The target was a CENP-V/GFA domain-containing protein from Actinomycetes: MSTSGTELRSGGCLCGKIKFTVVGEPDYPHTCSCPHCQKLSGGPMMSWVSFPLVGLVWTGASGTPSWYYTFEGETKRGFCPSCGSQLCALDDGGDTIAITLSALDEATDLIPVNQSFRGDAVTWLPQVSDTRHSVVG

The starting binder was a nanobody (VHH) of 116 residues: EVKLVESGGGLVQPGGSLRLSCAASGSISRFPRMGWYRQTPGKQRDLVADITDSGVTYYGDSVKGRFTISRDNTKNTVYLQMNSLKPEDTAVYYCYGLSFAQIAYWGQGTQVTVSS

The two are predicted to dock like this:
């Protein structure tokens, strides 16, 4: 059973210039092995969880992240321009923000329930197969 | 705004068939992945099946061979043909679409009940 959506969580980039708090029900913690996630992170996958956008507050001295559109006018990825940390993603006009699990200060309760793009995953790392039996909600 | 609307649920006898469909509308032009989860009372949602925009499919072990997923990218619609239904298939079936922003959009769910 997931925790209440009233819990405040915090996070930010490696250098501390971009920071945030989120309040709201976390949705769909998962990993992704698509080429975008591999190239942008430099790792074999990225991990994600979504929150209501209305509950997000940017609290760091540098304000909001820089944005890179992977699909112009539709989908963008947020990162810290000083340290490169990949923090979040948005669909324009949506009410939900995806946050990387690694950007959250504490996320041990947010267990991935699926791995997207398994066919693009590297072969030297075990797949996240057991998460298919544990669905948040 | 993104909206997913399921249809095709209902009551059916064991051994019967149902076809679910789910149409997405709104600002997302294409979902790299669409699919179905199901949930029974007191249990977590289980992945039933999903399909990429290029047609690569995945099926949960309990439905493999009985269910077939397909999609029409021009209509942003995903379909689930459910054959040889069993009482254990009784659940609320949720459509989802995963955006390139790694955000899952969920339908409201449609009830499938398999009983005599």
């Amino acid at each position: 059973m997931s925790t209440s959506g009233t819990e405040l969580r915090s996070g930010g980039c490696l250098c501390g210039k971009i920071k945030f708090t989120v309040v709201g029900e976390p949705d769909y913690p998962h990993t992704c092995s698509c080429p975008h996630c591999q190239k942008l992170s430099g790792g074999p996958m990225m991990s994600w969880v979504s929150f209501p956008l209305v509950g997000l507050v940017w609290t760091g001295a540098s304000g909001t992240p820089s944005w890179y559109y992977t699909f112009e006018g539709e989908t963008k990825r947020g990162f810290c321009p000083s340290c490169g940390s990949q923090l979040c993603a948005l669909d324009d006009g949506g009410d939900t923000i995806a946050i990387t699990l690694s950007a959250l200060d504490e996320a041990t309760d947010l267990i991935p329930v699926n791995q997207s793009f398994r066919g693009d995953a590297v072969t030297w790392l075990p797949q996240v197969s057991d998460t298919r039996h544990s669905v948040v909600g | 705004e993104v909206k997913l609307v399921e249809s095709g649920g209902g009551l059916v006898q064991p051994g019967g068939s149902l076809r679910l469909s789910c149409a997405a509308s709104g600002s997302i032009s294409r979902f790299p992945r669409m699919g179905w989860y199901r949930q029974t009372p007191g249990k977590q949602r289980d992945l039933v099946a999903d399909i990429t925009d290029s047609g690569v499919t995945y099926y949960g072990d309990s439905v493999k061979g009985r269910f077939t997923i397909s999609r029409d990218n021009t209509k942003n619609t995903v379909y689930l043909q459910m054959n040889s239904l069993k009482p254990e298939d009784t659940a609320v079936y949720y459509c989802y679409g995963l955006s390139f922003a790694q955000i899952a959009y969920w339908g409201q769910g449609t009830q499938v009940t398999v009983s005599s």

Residues are numbered sequentially along each chain, not by an antibody scheme. All structures were computed, and every verdict on binding is a prediction from a modelled interface, not a measurement.

At the site, the binder's CDR3 lay across target strands, with F100 against F71 and T75, Q102 against H30, C32 and W48, and I103 against T96, I97 and A98. The target's acidic D91 took hydrogen bonds from binder S99 and Y105. Binder CDR1 reached target E74 and F117, while CDR3 and framework side chains gathered around Y28 on a target loop.

The first design changed Y to Q at position 96, in CDR3. From what the model said, this likely enhanced binding. The tyrosine had only grazed target Y28 and N114, whereas the slimmer glutamine settled against Y28. Binder R33 also gained a hydrogen bond to Y28, and binder Y58 met target R118. Removing a bulky ring may have let the surfaces fit more closely. This design became the incumbent, the one to build on and compare against.

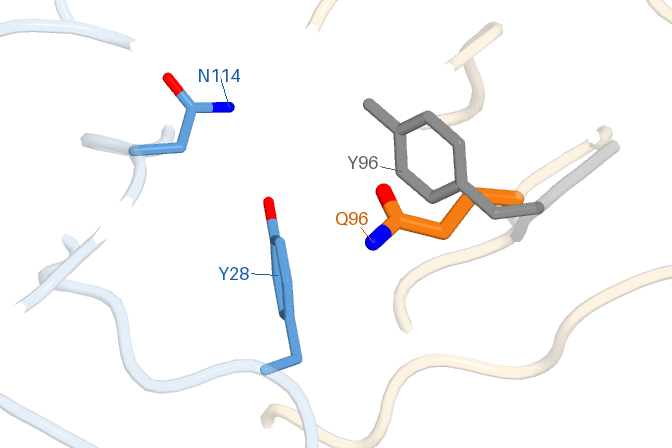
Y to Q at position 96 near target Y28 and N114, with the old side chain gray, the new one orange and target residues blue. Throughout, dashed lines are the polar contacts of just the one model drawn; the text counts only contacts that most of the models share.

The next design paired R to T at position 30, in CDR1, with L to F at position 98, in CDR3. Checked in silico, it looked like a downgrade. Neither residue at 30 held a steady target contact. The phenylalanine kept leucine's contact with target Y28 and added H30, but binder R33 lost its hydrogen bond to Y28, and binder Y37 lost its bonds to Y28 and N114. The ring may have crowded these neighbours, although the mutations were not tested separately. Both were dropped.

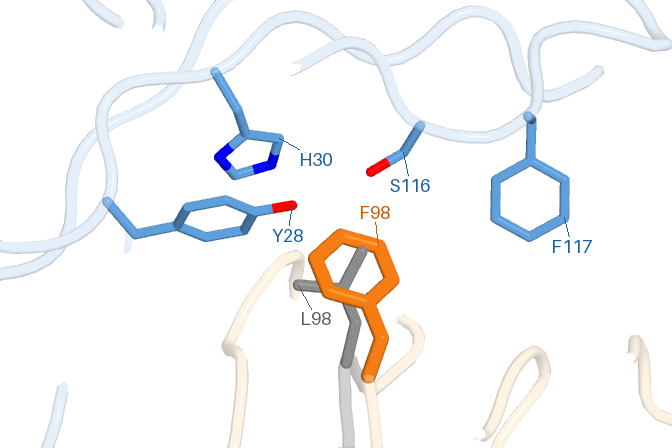
L to F at position 98, with target Y28, H30, S116 and F117.

Two CDR1 mutations followed, I to K at position 28 and R to L at position 33. This variant was expected to bind more strongly than the incumbent. The lysine still lay against target D91, as isoleucine had, and added a salt bridge to it. The leucine gave up arginine's hydrogen bond to target Y28, kept its contact with S116 and reached the ring of F117. Binder A101 also met D91, while binder S29 lost a hydrogen bond to target E74. Both new side chains suited their surroundings, a base beside an acid and a hydrophobe beside a ring, so they were carried forward with the credit undivided.

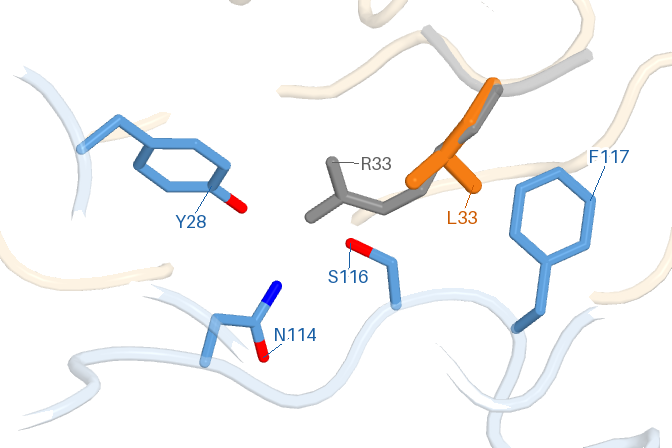
R to L at position 33, with target Y28, N114, S116 and F117.

Changing I to M at position 103, in CDR3, made the modelled binder less sticky toward the target. Isoleucine had covered target T96, I97 and A98, but methionine retained only T96. Binder Y37 and Q96 also came away from target Y28, and new contacts with target F117, G119 and R132 did not compensate. A compact, branched side chain apparently fitted this strand better than a flexible one, and isoleucine stayed.

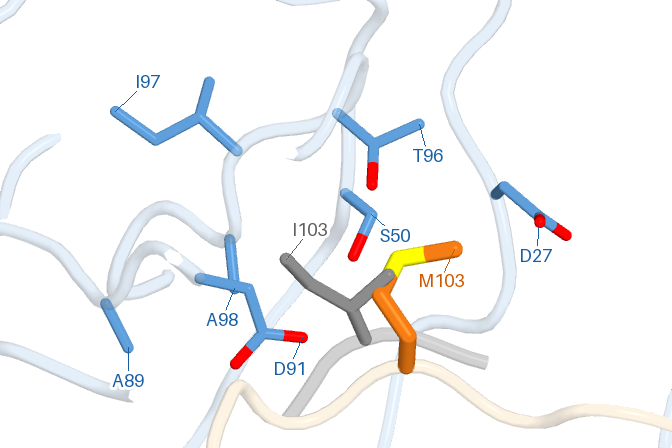
I to M at position 103, with target residues including T96, I97 and A98.

Combining D to L at position 50, in CDR2, with S to L at position 99, in CDR3, rendered the binder far less potent in the prediction. The aspartate had hydrogen-bonded to target N114 and the serine to target D91, bonds that a leucine side chain cannot make. The nanobody took a different pose, with its L50 against target F71 and its L99 only brushing D91. Those polar bonds may have helped set its orientation. The incumbent stood.

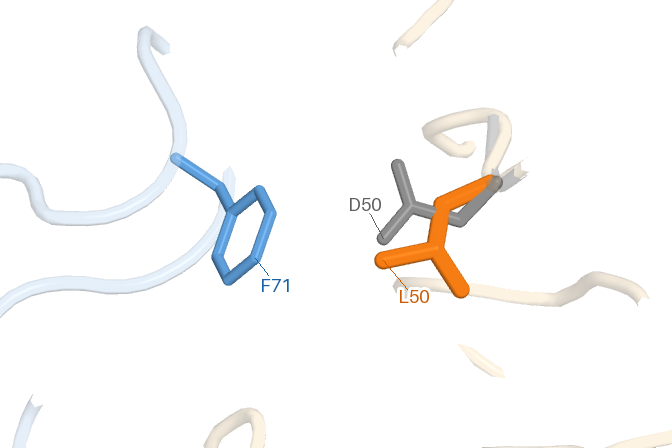
D to L at position 50 near target F71, with the old binder laid onto the new pose.

Another design joined S to R at position 99 with I to M at position 103. According to the model, it likely diminished binding. Arginine replaced serine's hydrogen bond with salt bridges to target E74 and D91, but binder K28 no longer rested against D91, and binder Y105 lost its hydrogen bond there. Methionine left the target's T96 to A98 stretch and only skimmed target S50. Since methionine had already fared worse alone, arginine's own effect remained unclear. Neither was kept.

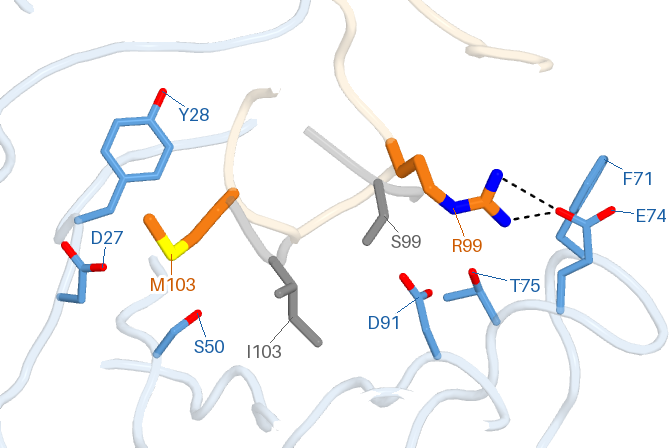
S to R at position 99 and I to M at position 103, with target residues including S50, E74 and D91.

Next came P to M at position 32, in CDR1, with Y to D at position 58, in CDR2. In silico, the pair looked like a wash. Methionine kept proline's contact with target F117 and extended to C34. Aspartate traded tyrosine's contact with target R118 for a salt bridge to R132. Binder R30 and L47 gained contacts, while binder L33 left target S116. Gains and losses may have cancelled, and the incumbent remained.

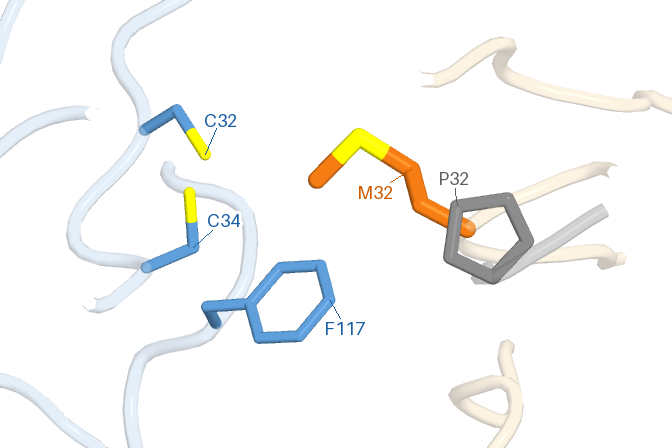
P to M at position 32, with target C32, C34 and F117.

The design with L to N at position 33 and L to W at position 98 was expected to bind far more weakly than the incumbent. Asparagine kept target F117 but lost S116. Tryptophan spread across target Y28, H30 and S116, while binder Y37 and Q96 lost their hold on Y28. As with phenylalanine, a ring at 98 seemed to add contacts at its neighbours' expense, though asparagine could have shared the blame. Both were discarded.

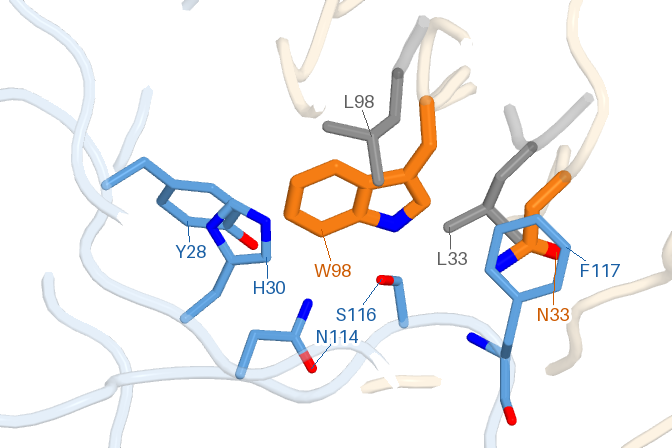
L to W at position 98 and L to N at position 33, with target Y28, H30, N114, S116 and F117.

Replacing Q with I at position 102, in CDR3, left the modelled binder much less sticky. Isoleucine still lay against target C32 and W48 and hydrogen-bonded to H30, though through its backbone. At target D91, binder Y105 lost a hydrogen bond and the backbone of binder A101 gained one. The site may favor a slender, polar side chain, but these modest changes did not explain so large a drop. Glutamine stayed.

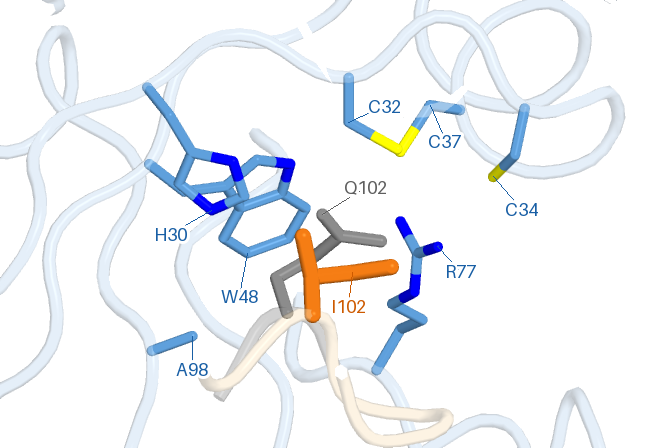
Q to I at position 102, with target residues including H30, C32 and W48.

A mutation of T to D at position 52, in CDR2, was predicted to make the binder more potent. Both residues rested against target F117, and the aspartate formed no salt bridge. Elsewhere, binder L47 reached target N114 and binder Q102 reached target C37. The benefit may have been indirect, since the local contacts did not account for it. This design became the incumbent.

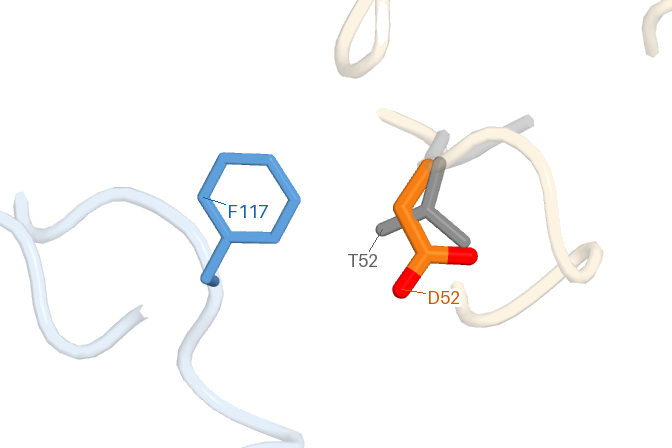
T to D at position 52, beside target F117.

By the model's account, L to Q at position 33 likely had no effect on binding. Glutamine preserved leucine's contacts with target S116 and F117 and added a hydrogen bond to the F117 backbone. Burying a polar group costs it contact with water, which may have offset the new bond. Leucine was retained.

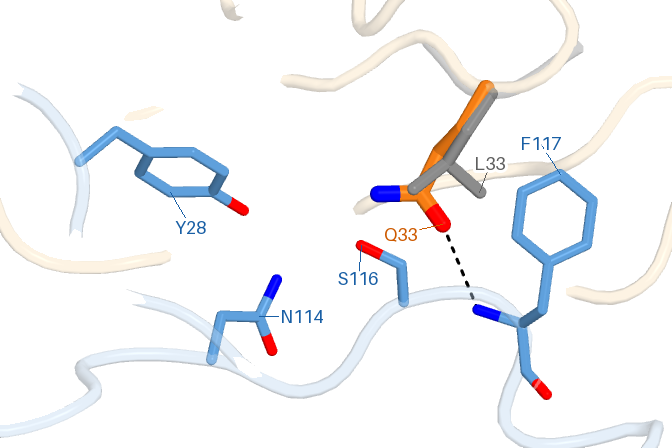
L to Q at position 33, with target Y28, N114, S116 and F117.

One design restored two starting residues, K to I at position 28 and Q to Y at position 96. Checked computationally, it looked like a downgrade. Lysine had by then formed salt bridges with target E74 and D91, which isoleucine could merely touch. Tyrosine again only grazed target Y28 and N114, and binder Y37 and L47 lost their contacts with N114. Binder S29 regained its hydrogen bond to E74. The result supported keeping lysine and glutamine together, without isolating lysine's share.

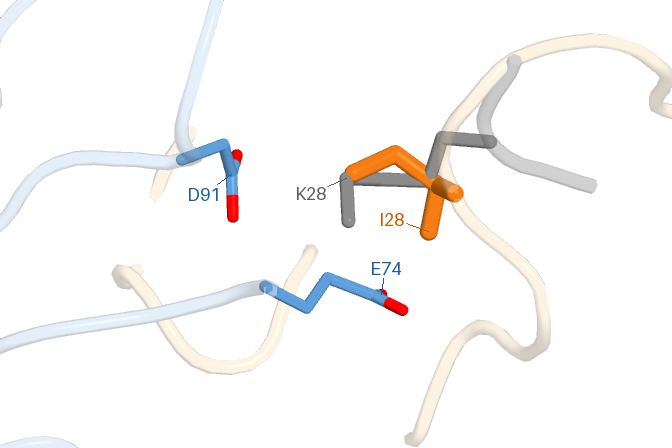
K to I at position 28, with target E74 and D91.

The variant with S to K at position 99 was predicted to bind more weakly than the incumbent. Serine's hydrogen bond to target D91 gave way to a salt bridge with E74, and the pose shifted. Binder K28 lost its salt bridges to both acids, and binder D52 came close to the like-charged target D120. As in the leucine and arginine designs, a longer side chain here appeared to unsettle the arrangement around D91. Serine stayed.

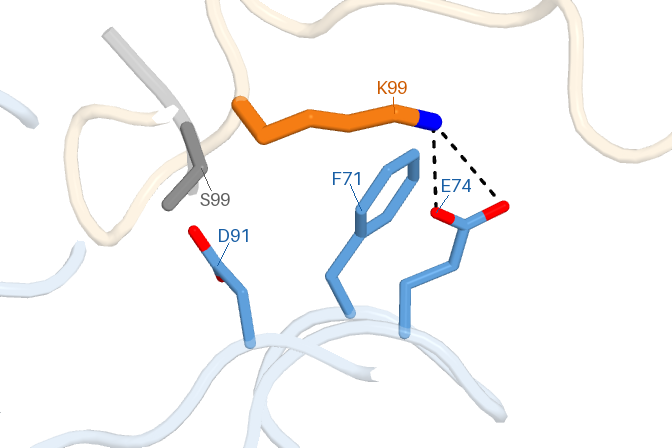
S to K at position 99, with target F71, E74 and D91.

With F to L at position 100, in CDR3, the modelled binder was no more or less sticky. Leucine covered target F71 and T75 as phenylalanine had, and its backbone hydrogen-bonded to target R77. Binder D46 lost both a salt bridge to target R132 and an unfavorable approach to D130. Hydrophobic cover seemed sufficient here, with or without a ring, and the incumbent was unchanged.

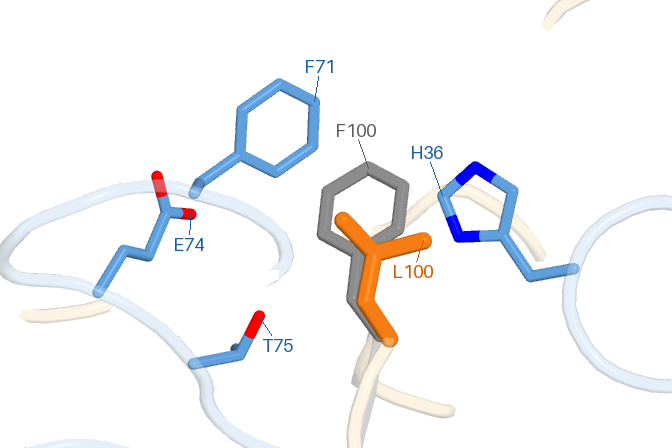
F to L at position 100, with target H36, F71, E74 and T75.

Pairing L to D at position 98 with Y to R at position 105, both in CDR3, rendered the binder far less potent in the model. Aspartate still touched target Y28 and added a hydrogen bond to it, but arginine found no steady partner where tyrosine had bonded to target D91. The pose shifted, binder K28 lost its salt bridge to D91, binder Y37 left Y28, and binder D52 again neared target D120. Disturbing both anchoring regions plausibly explained the drop, and the mutations were rejected.

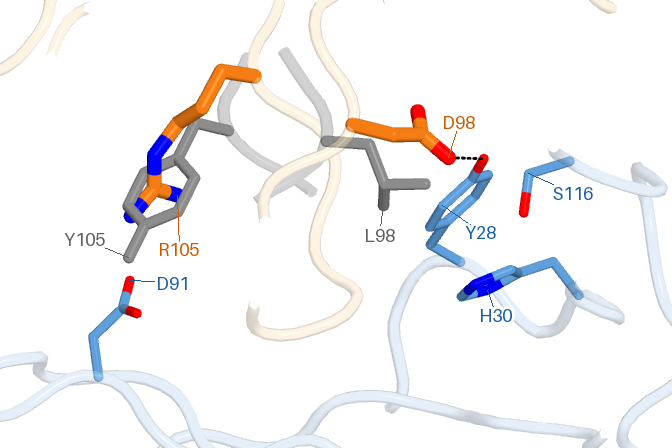
L to D at position 98 and Y to R at position 105, with target Y28, H30, D91 and S116.

The best design overall carried I to K at position 28, R to L at position 33, T to D at position 52 and Y to Q at position 96. Its modelled interface was confident, and it was predicted to bind far better than the start.

Its sequence was: EVKLVESGGGLVQPGGSLRLSCAASGSKSRFPLMGWYRQTPGKQRDLVADIDDSGVTYYGDSVKGRFTISRDNTKNTVYLQMNSLKPEDTAVYYCQGLSFAQIAYWGQGTQVTVSS

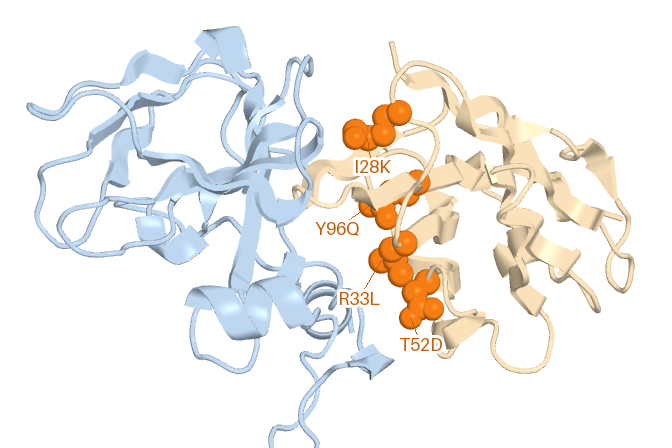
The final complex, with the target pale blue, the binder pale orange and the side chains that differ from the start as orange spheres.

The predictions favored a binder that held two regions of this target together. At the acidic E74 and D91, they favored lysine at binder position 28, a small serine at 99 and tyrosine's hydrogen bond from 105. Around target Y28, they favored glutamine at 96 and leucine at 98, leaving room for the binder's framework Y37. Along the target strands, binder position 102 did better with glutamine than isoleucine, 103 did better with isoleucine than methionine, and 100 accepted phenylalanine or leucine. Near target N114 to F117, the preferred binder kept aspartate at 50, gained aspartate at 52 and tolerated leucine or glutamine at 33.

The predictions argued against long side chains at binder position 99 and, less certainly because other mutations came with them, against rings or an acid at 98, leucine at 50 and arginine at 105. A new salt bridge or a broader contact was a poor trade when neighbouring residues lost their hold on target Y28 or D91.